Mutating a minibinder against a DsrE family protein

The target is a DsrE family protein from Desulfurella, possibly a single domain of it. Its binding site combines helices, strands and loops, with nonpolar and aromatic side chains alongside charged ones. The binder is a 77-residue minibinder that meets this site with three helices and a loop.

Target sequence: MSKAKVVIILVNQNVDVVKTGILFGSNASKYNWFDDVKFFLMGESENTILGNDELINTLKELEAIACKFVAKEKGIDQIYKEKGFKLEYIGEPLSNLINNGYVPMVF

Starting binder: DDDDEEEEEEEEEEYNERAFAIQQASNRLALVMSNPDASFEEKLEATAALMKAMGVEPDESAIEFVADFDDLRKRFN

Backbone model:
Amino acid sequence: MSKAKVVIILVNQNVDVVKTGILFGSNASKYNWFDDVKFFLMGESENTILGNDELINTLKELEAIACKFVAKEKGIDQIYKEKGFKLEYIGEPLSNLINNGYVPMVF
Amino acid sequence: DDDDEEEEEEEEEEYNERAFAIQQASNRLALVMSNPDASFEEKLEATAALMKAMGVEPDESAIEFVADFDDLRKRFN
């Protein structure tokens, strides 16, 4: 049986919860626990990480995508653009991953 | 066919139970790893539980993950 594919959805205002999701997903990839791991940010996590450049850089290396709709609603979309952080409308990409058997984990 | 419908319902229930168990284990991991008073053993147990829920047999890599987590968390300040 093939290994699971995972999409980690970071939503939390609590940075320690967000850190947990990042570290679990990135180390799961390091140890080959899963066939694939993808990262999205959606919600308060998009504010949460802006205070921490190391988190931002780590998430960029993981090719994480933040929700453009939420970023615009919060007025932080230009900050994401300036930092070179991927910003997209994620509804369809996320749905496609789930339809292709990715297991969501929300942090 | 009626048999196909019964099998489909059982598969849906199994999928939902698995999805629920995975998210519960994820929530517990977040709670434990965010708690500065959690022991290494508590962190390892939570990690192993999520790995098991995902169909991954826990081994020494779970120990390495918990050790790496403490180091990486410190680097994020």

All structures and outcomes here are computed, and no statement about binding rests on an experiment. Each variant carries one mutation in the binder and is compared with the working design, the best so far, which at first is the starting binder.

Q: Could mutating phenylalanine 76 to aspartate weaken the interaction with the target?

A: Yes, it is predicted to weaken it. Phe76, in the binder's third helix, lies against the target's Lys19, Leu23, Glu54, Leu55 and Thr58, and its backbone hydrogen bonds to Asn52. Aspartate trades these for a salt bridge with Lys19. Binder Arg75 also pairs with target Glu54, but the new charge pairs apparently cannot repay the lost packing. The working design keeps Phe76.

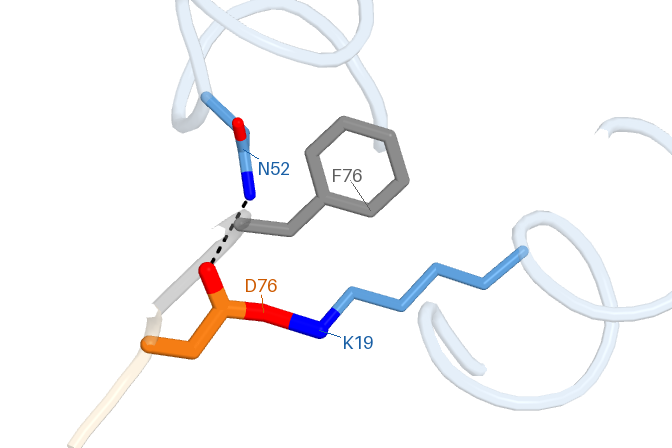
Phenylalanine 76 to aspartate, with the old binder laid onto the new pose, the old side chain gray, the new one orange and the target's Lys19 and Asn52 blue. Here and below, any dashes link polar atoms that lie close in one sampled model; the text counts only contacts that most of the models share.

Q: Does phenylalanine 69 to histidine leave binding unchanged?

A: No, predicted binding drops sharply. Phe69, also in the third helix, rests on the target's Thr20 and Leu23. With histidine, the binder cannot be placed reliably. A smaller, more polar ring probably suits this patch poorly, and the mutation is discarded.

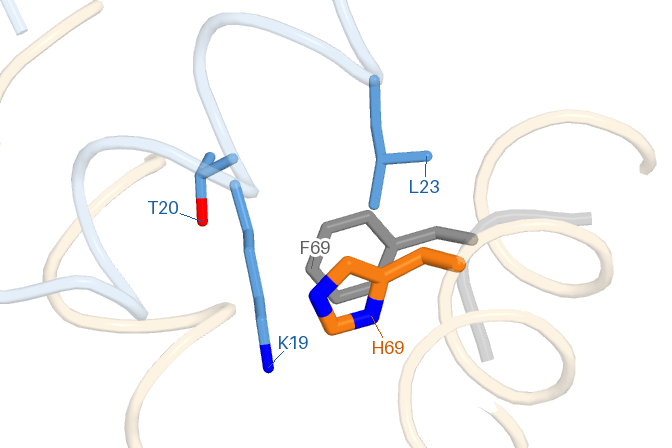
Phenylalanine 69 to histidine, near the target's Lys19, Thr20 and Leu23.

Q: Is leucine 50 to valine likely to be harmful to binding?

A: Yes, it is predicted to be harmful. From the second helix, Leu50 touches the target's Phe24 and Met105. Valine keeps only Phe24, presumably because it is too short to span both. Leucine stays.

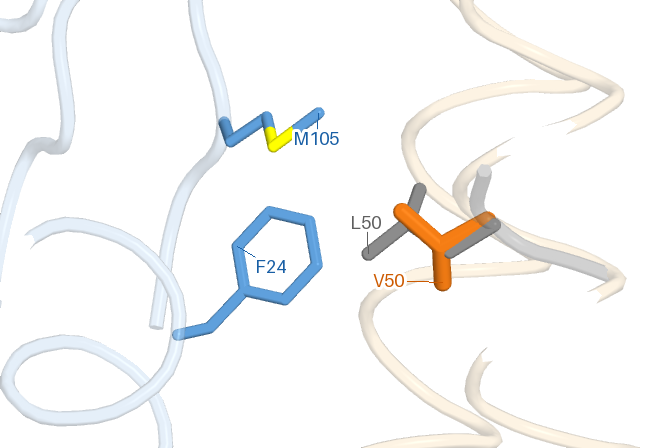
Leucine 50 to valine, with the target's Phe24 and Met105.

Q: Up, down or flat: how does serine 26 to tyrosine affect binding?

A: Down, by a wide margin in the prediction. Ser26, in the first helix, sits against Phe107 on a target strand. The tyrosine variant finds no convincing pose, which suggests there is no room for a ring. It is set aside.

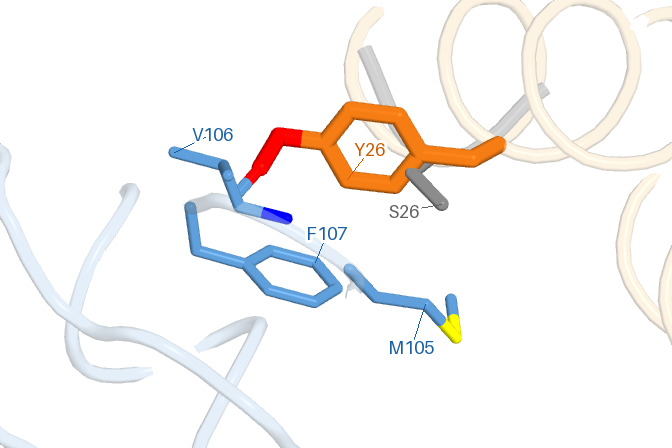
Serine 26 to tyrosine, beside the target's Met105, Val106 and Phe107.

Q: Could alanine 30 to glutamine weaken the interaction?

A: Yes, the modelled interaction is much weaker. Ala30, in the first helix, touches the target's Val17 and Phe107. Glutamine keeps both and hydrogen bonds to the backbone of Val106, and salt bridges appear elsewhere. However, binder Ser26, Leu29 and Phe65 lose their contacts with target Phe107, Phe24 and Trp33, respectively. The longer side chain may push the surfaces apart, and it is not kept.

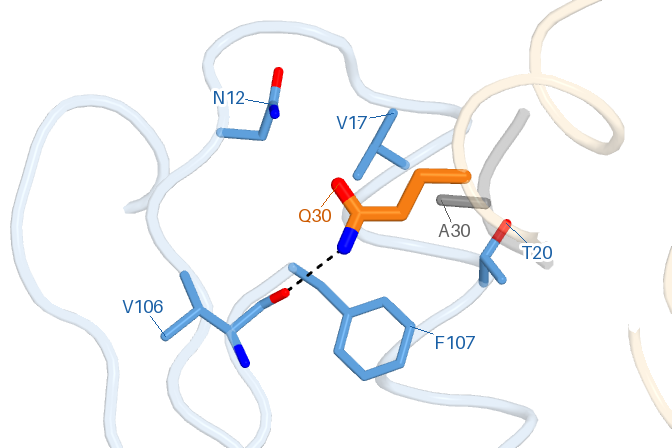
Alanine 30 to glutamine, among the target's Asn12, Val17, Thr20, Val106 and Phe107.

Q: Does serine 61 to asparagine leave binding as it is?

A: No, computed binding falls steeply. Ser61, in the third helix, nestles against the target's Tyr31 and Trp33 and hydrogen bonds to the latter. Asparagine leaves the binding arrangement uncertain. It can also form hydrogen bonds, but may be too bulky beside these rings. Serine remains.

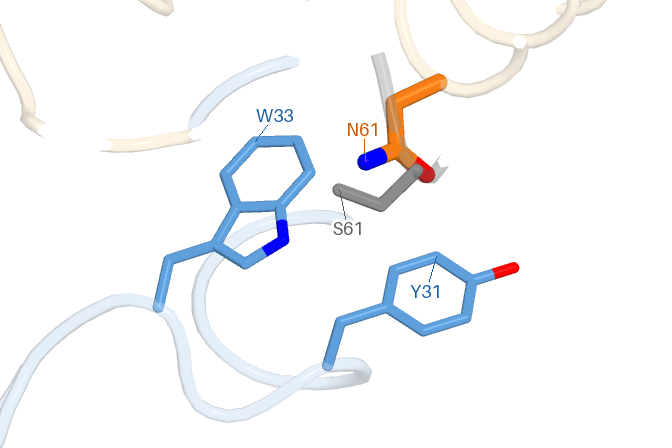
Serine 61 to asparagine, next to the target's Tyr31 and Trp33.

Q: Is methionine 33 to histidine likely to harm binding?

A: Yes, severely, according to the prediction. Met33, in the first helix, lies on the target's Thr20, whereas histidine yields no dependable model of the complex. A rigid ring may be unable to follow the path of methionine's flexible chain. The variant is dropped.

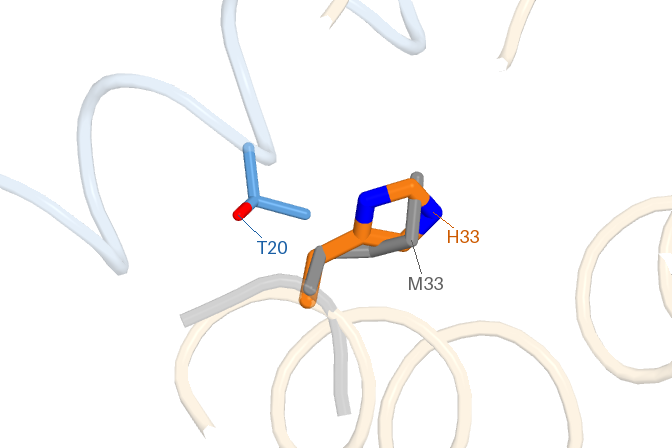
Methionine 33 to histidine, with the target's Thr20.

Q: Does phenylalanine 76 to valine send binding up, down or nowhere?

A: Down, as modelled. Of the ring's partners on the target, valine retains only Lys19, losing Leu23, Asn52, Glu54, Leu55 and Thr58. Gains elsewhere, including a salt bridge from binder Arg73 to target Asp16, do not compensate. Valine seems too small to cover the patch, so the working design is unchanged.

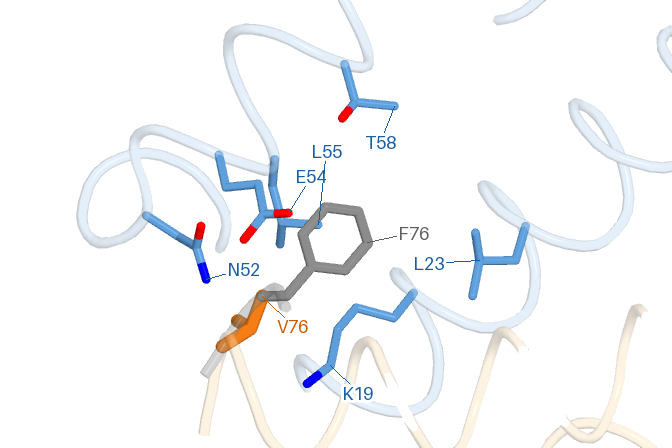
Phenylalanine 76 to valine, with the target's Lys19, Leu23, Asn52, Glu54, Leu55 and Thr58.

Q: Could valine 66 to leucine weaken the interaction?

A: Yes, a large loss is predicted. Val66, in the third helix, has no consistent contact with the target, yet leucine leaves the binder without a trustworthy pose. The contacts do not explain this, though disturbed packing within the binder is possible. Valine is retained.

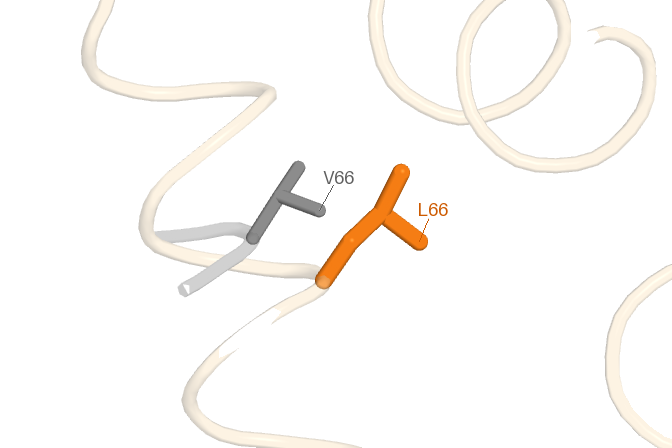
Valine 66 to leucine, with no target residue close enough to draw.

Q: Does serine 26 to tryptophan leave binding unchanged?

A: No, it is expected to fall a long way. Serine fits against the target's Phe107, but tryptophan, like tyrosine, gives no clear placement. This strengthens the inference that the space is too tight for aromatic side chains. The mutation is rejected.

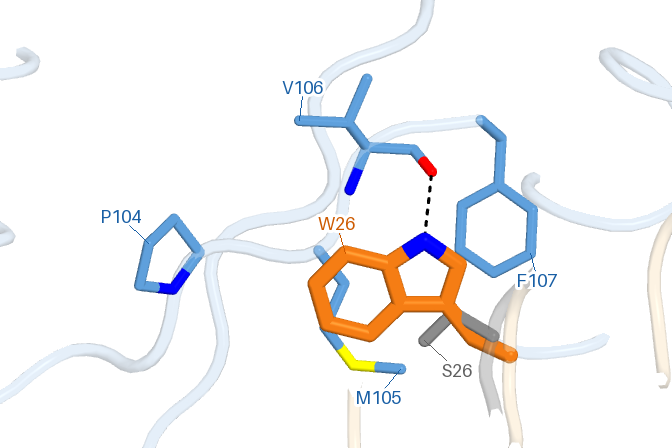
Serine 26 to tryptophan, along the target's Pro104, Met105, Val106 and Phe107.

Q: Is isoleucine 22 to leucine likely to be harmful?

A: Yes, the prediction is strongly unfavorable. Ile22, in the first helix, meets the target's strand at Val103 and Met105. With leucine, no reliable complex emerges. The two are isomers, so the position of the branch probably matters. Isoleucine stays.

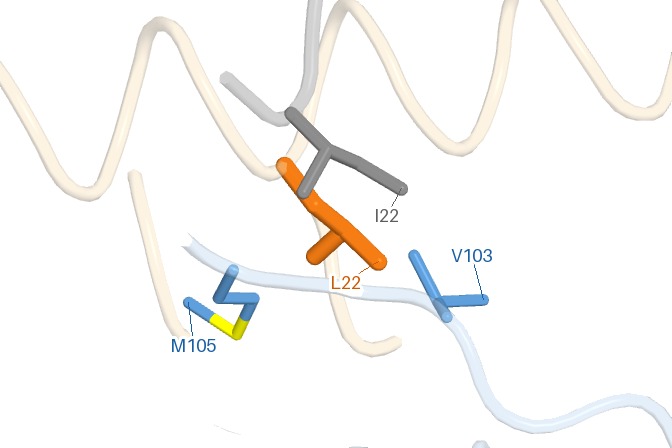
Isoleucine 22 to leucine, against the target's Val103 and Met105.

Q: Up, down or flat: what does phenylalanine 76 to proline do to binding?

A: Far down, by the calculation. Proline makes no lasting target contact, giving up the ring's packing and the backbone hydrogen bond to the target's Asn52. Binder Arg75 does pair with target Glu54. Proline lacks a backbone amide hydrogen and may also distort the end of the helix. It is not adopted.

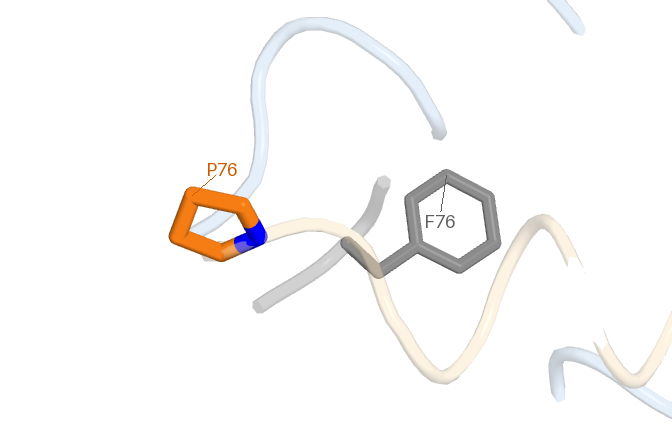
Phenylalanine 76 to proline, with the old binder laid onto the new pose and no target residue near enough to draw.

Q: Could serine 26 to valine weaken the interaction?

A: Unlikely; it is predicted to strengthen it. Serine touches only the target's Phe107, while valine also reaches Met105. A compact nonpolar side chain plausibly fills the space that the rings overcrowd. Elsewhere, binder Phe69 gains target Lys19, binder Ala30 loses target Phe107, and binder Phe76 slips off target Leu23 and Thr58. This variant becomes the working design.

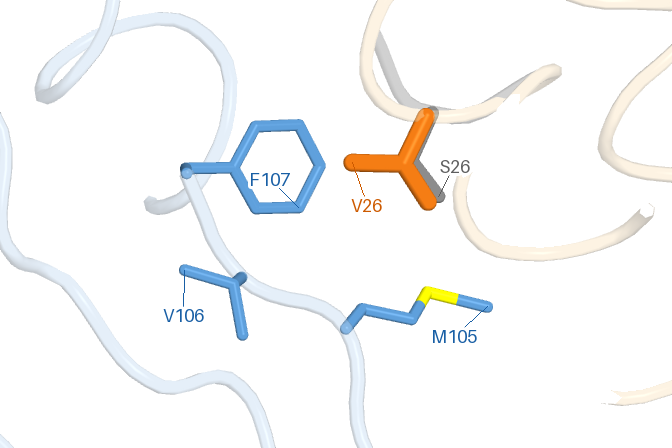
Serine 26 to valine, beside the target's Met105, Val106 and Phe107.

Q: Does alanine 30 to serine leave binding unchanged?

A: Yes, predicted binding is about the same. Both side chains touch the target's Val17, and the hydroxyl adds no new contact. Taken with the glutamine result, this suggests that small size matters more than polarity here. The working design keeps alanine.

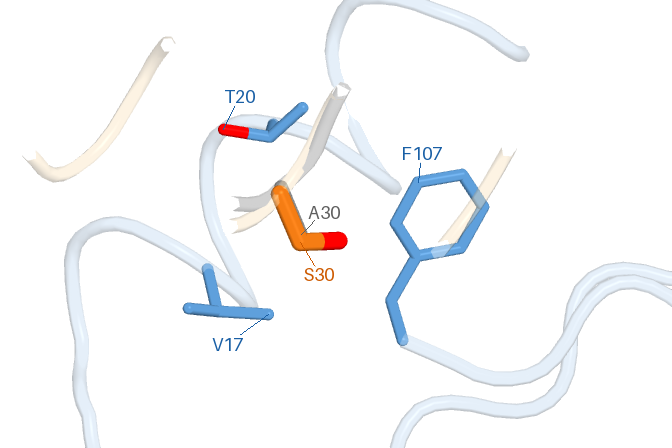
Alanine 30 to serine, near the target's Val17, Thr20 and Phe107.

Q: Is methionine 54 to alanine likely to harm binding?

A: No, it is predicted to be roughly neutral. Met54, in the second helix, contacts the target's Phe34, Val103 and Met105; alanine keeps only Phe34. Binder Leu29 loses target Phe24, but binder Met51 picks it up, and binder Tyr15 and Asp68 gain hydrogen bonds to the target's Tyr102 backbone and Asn27, respectively. These shifts may offset the loss. Methionine is kept.

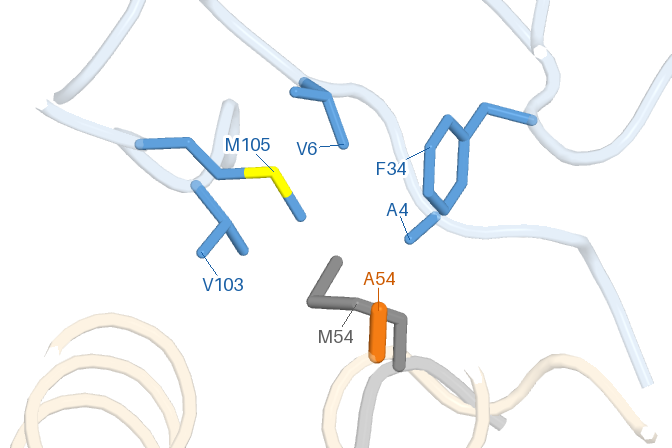
Methionine 54 to alanine, among the target's Ala4, Val6, Phe34, Val103 and Met105.

Q: Up, down or flat: how does glutamine 23 to alanine affect binding?

A: Essentially flat in the model. Gln23, in the first helix, leans on the target's Val106 and hydrogen bonds to its backbone. Alanine does neither, while binder Leu72 gains target Lys19 and binder Arg75 pairs with target Glu54. The hydrogen bond appears dispensable, perhaps because water can replace it. With no gain, glutamine stays.

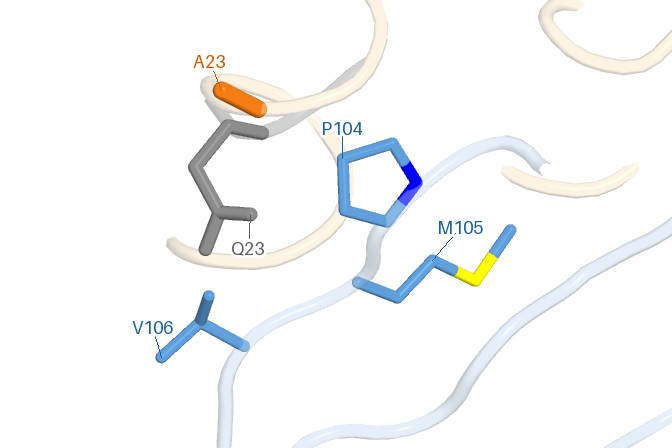
Glutamine 23 to alanine, with the target's Pro104, Met105 and Val106.

Q: Could leucine 50 to phenylalanine weaken the interaction?

A: Yes, it is expected to weaken it greatly. The ring contacts the target's Phe24 and Met105 just as leucine does, and binder Phe76 regains target Leu23 and Thr58. But Val56 in the binder's loop comes away from target Trp33 and Phe34, and binder Leu29 leaves target Thr20. Where valine seems too short, phenylalanine seems bulky enough to displace other contacts. Leucine remains.

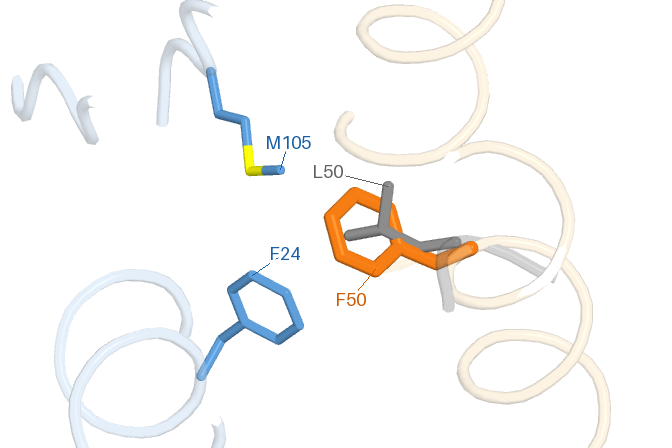
Leucine 50 to phenylalanine, with the target's Phe24 and Met105.

Q: In the current working design, does phenylalanine 76 to aspartate leave binding unchanged?

A: No, predicted binding goes up. With Val26 present, Phe76 only grazes the target's Glu54. Aspartate forms a salt bridge with the target's Lys19 and a hydrogen bond to Asn52, though it lies near the like charge of Glu54. Binder Arg75 pairs with that glutamate, possibly easing the repulsion, while binder Asp68 hydrogen bonds to target Asn27 and binder Leu72 meets target Lys19. Earlier this mutation displaced a well-packed ring; now there is little packing to lose, which probably explains the reversal. The variant becomes the working design.

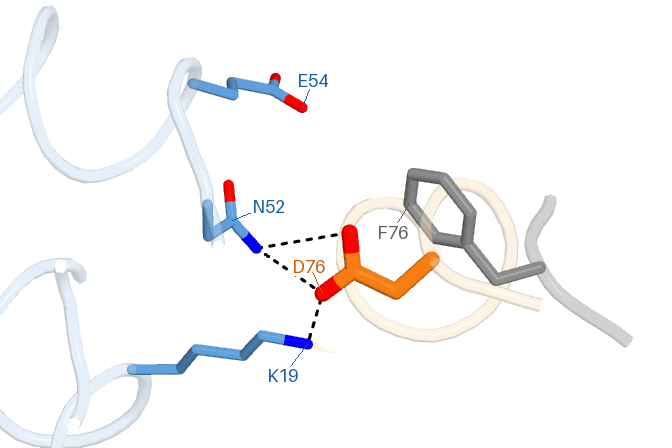
Phenylalanine 76 to aspartate, with the target's Lys19, Asn52 and Glu54.

Q: Is methionine 33 to leucine likely to be harmful?

A: Yes, the computed loss is large. Leucine still touches the target's Thr20, and binder Phe65 gains target Trp33. However, binder Asp68 and Asp76 lose their hydrogen bonds to target Asn27 and Asn52, and binder Phe69 leaves target Asp16. The local contact does not explain this, but together with histidine it hints that an unbranched, flexible chain is needed. Methionine stays.

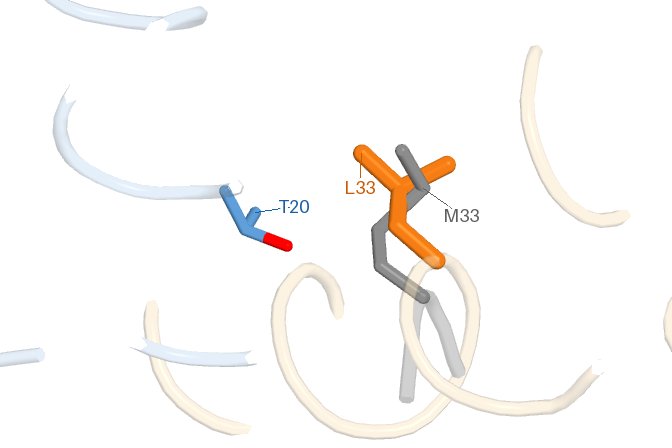
Methionine 33 to leucine, with the target's Thr20.

The best design overall carries serine 26 to valine and phenylalanine 76 to aspartate. It is predicted to bind better than the starting binder, and its interface is modelled with confidence.

Final binder: DDDDEEEEEEEEEEYNERAFAIQQAVNRLALVMSNPDASFEEKLEATAALMKAMGVEPDESAIEFVADFDDLRKRDN

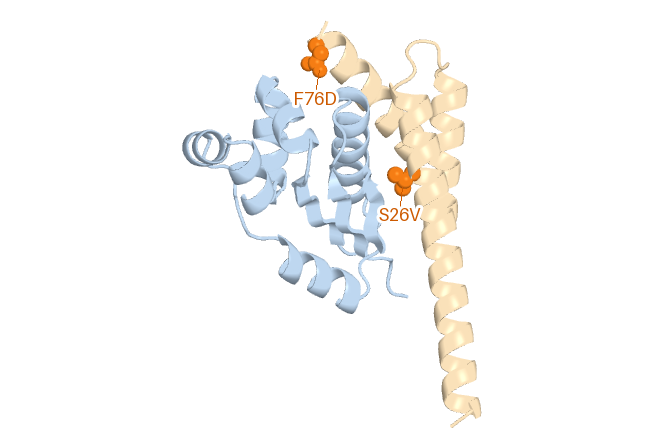
The final complex, with the target pale blue, the binder pale orange and the changed side chains, Val26 and Asp76, as orange spheres.

The predictions favor closely sized nonpolar side chains at the center of this interface. On the binder, that means Ile22 and Val26 against the target strand bearing Val103, Met105 and Phe107, Leu50 against target Phe24 and Met105, and Met33 and Phe69 over target Thr20. Binder position 30 does best small, and position 61 prefers serine to asparagine beside target Tyr31 and Trp33. Binder Gln23 and Met54 can each shrink to alanine at little predicted cost. At position 76, aspartate facing target Lys19 and Asn52 is favored once phenylalanine no longer packs well.

The predictions argue against rings at binder positions 26, 33 and 50, glutamine at 30, histidine at 69, and valine at 50. They also disfavor valine or proline in place of a well-packed Phe76, and seemingly mild swaps to leucine at 22, 33 and 66.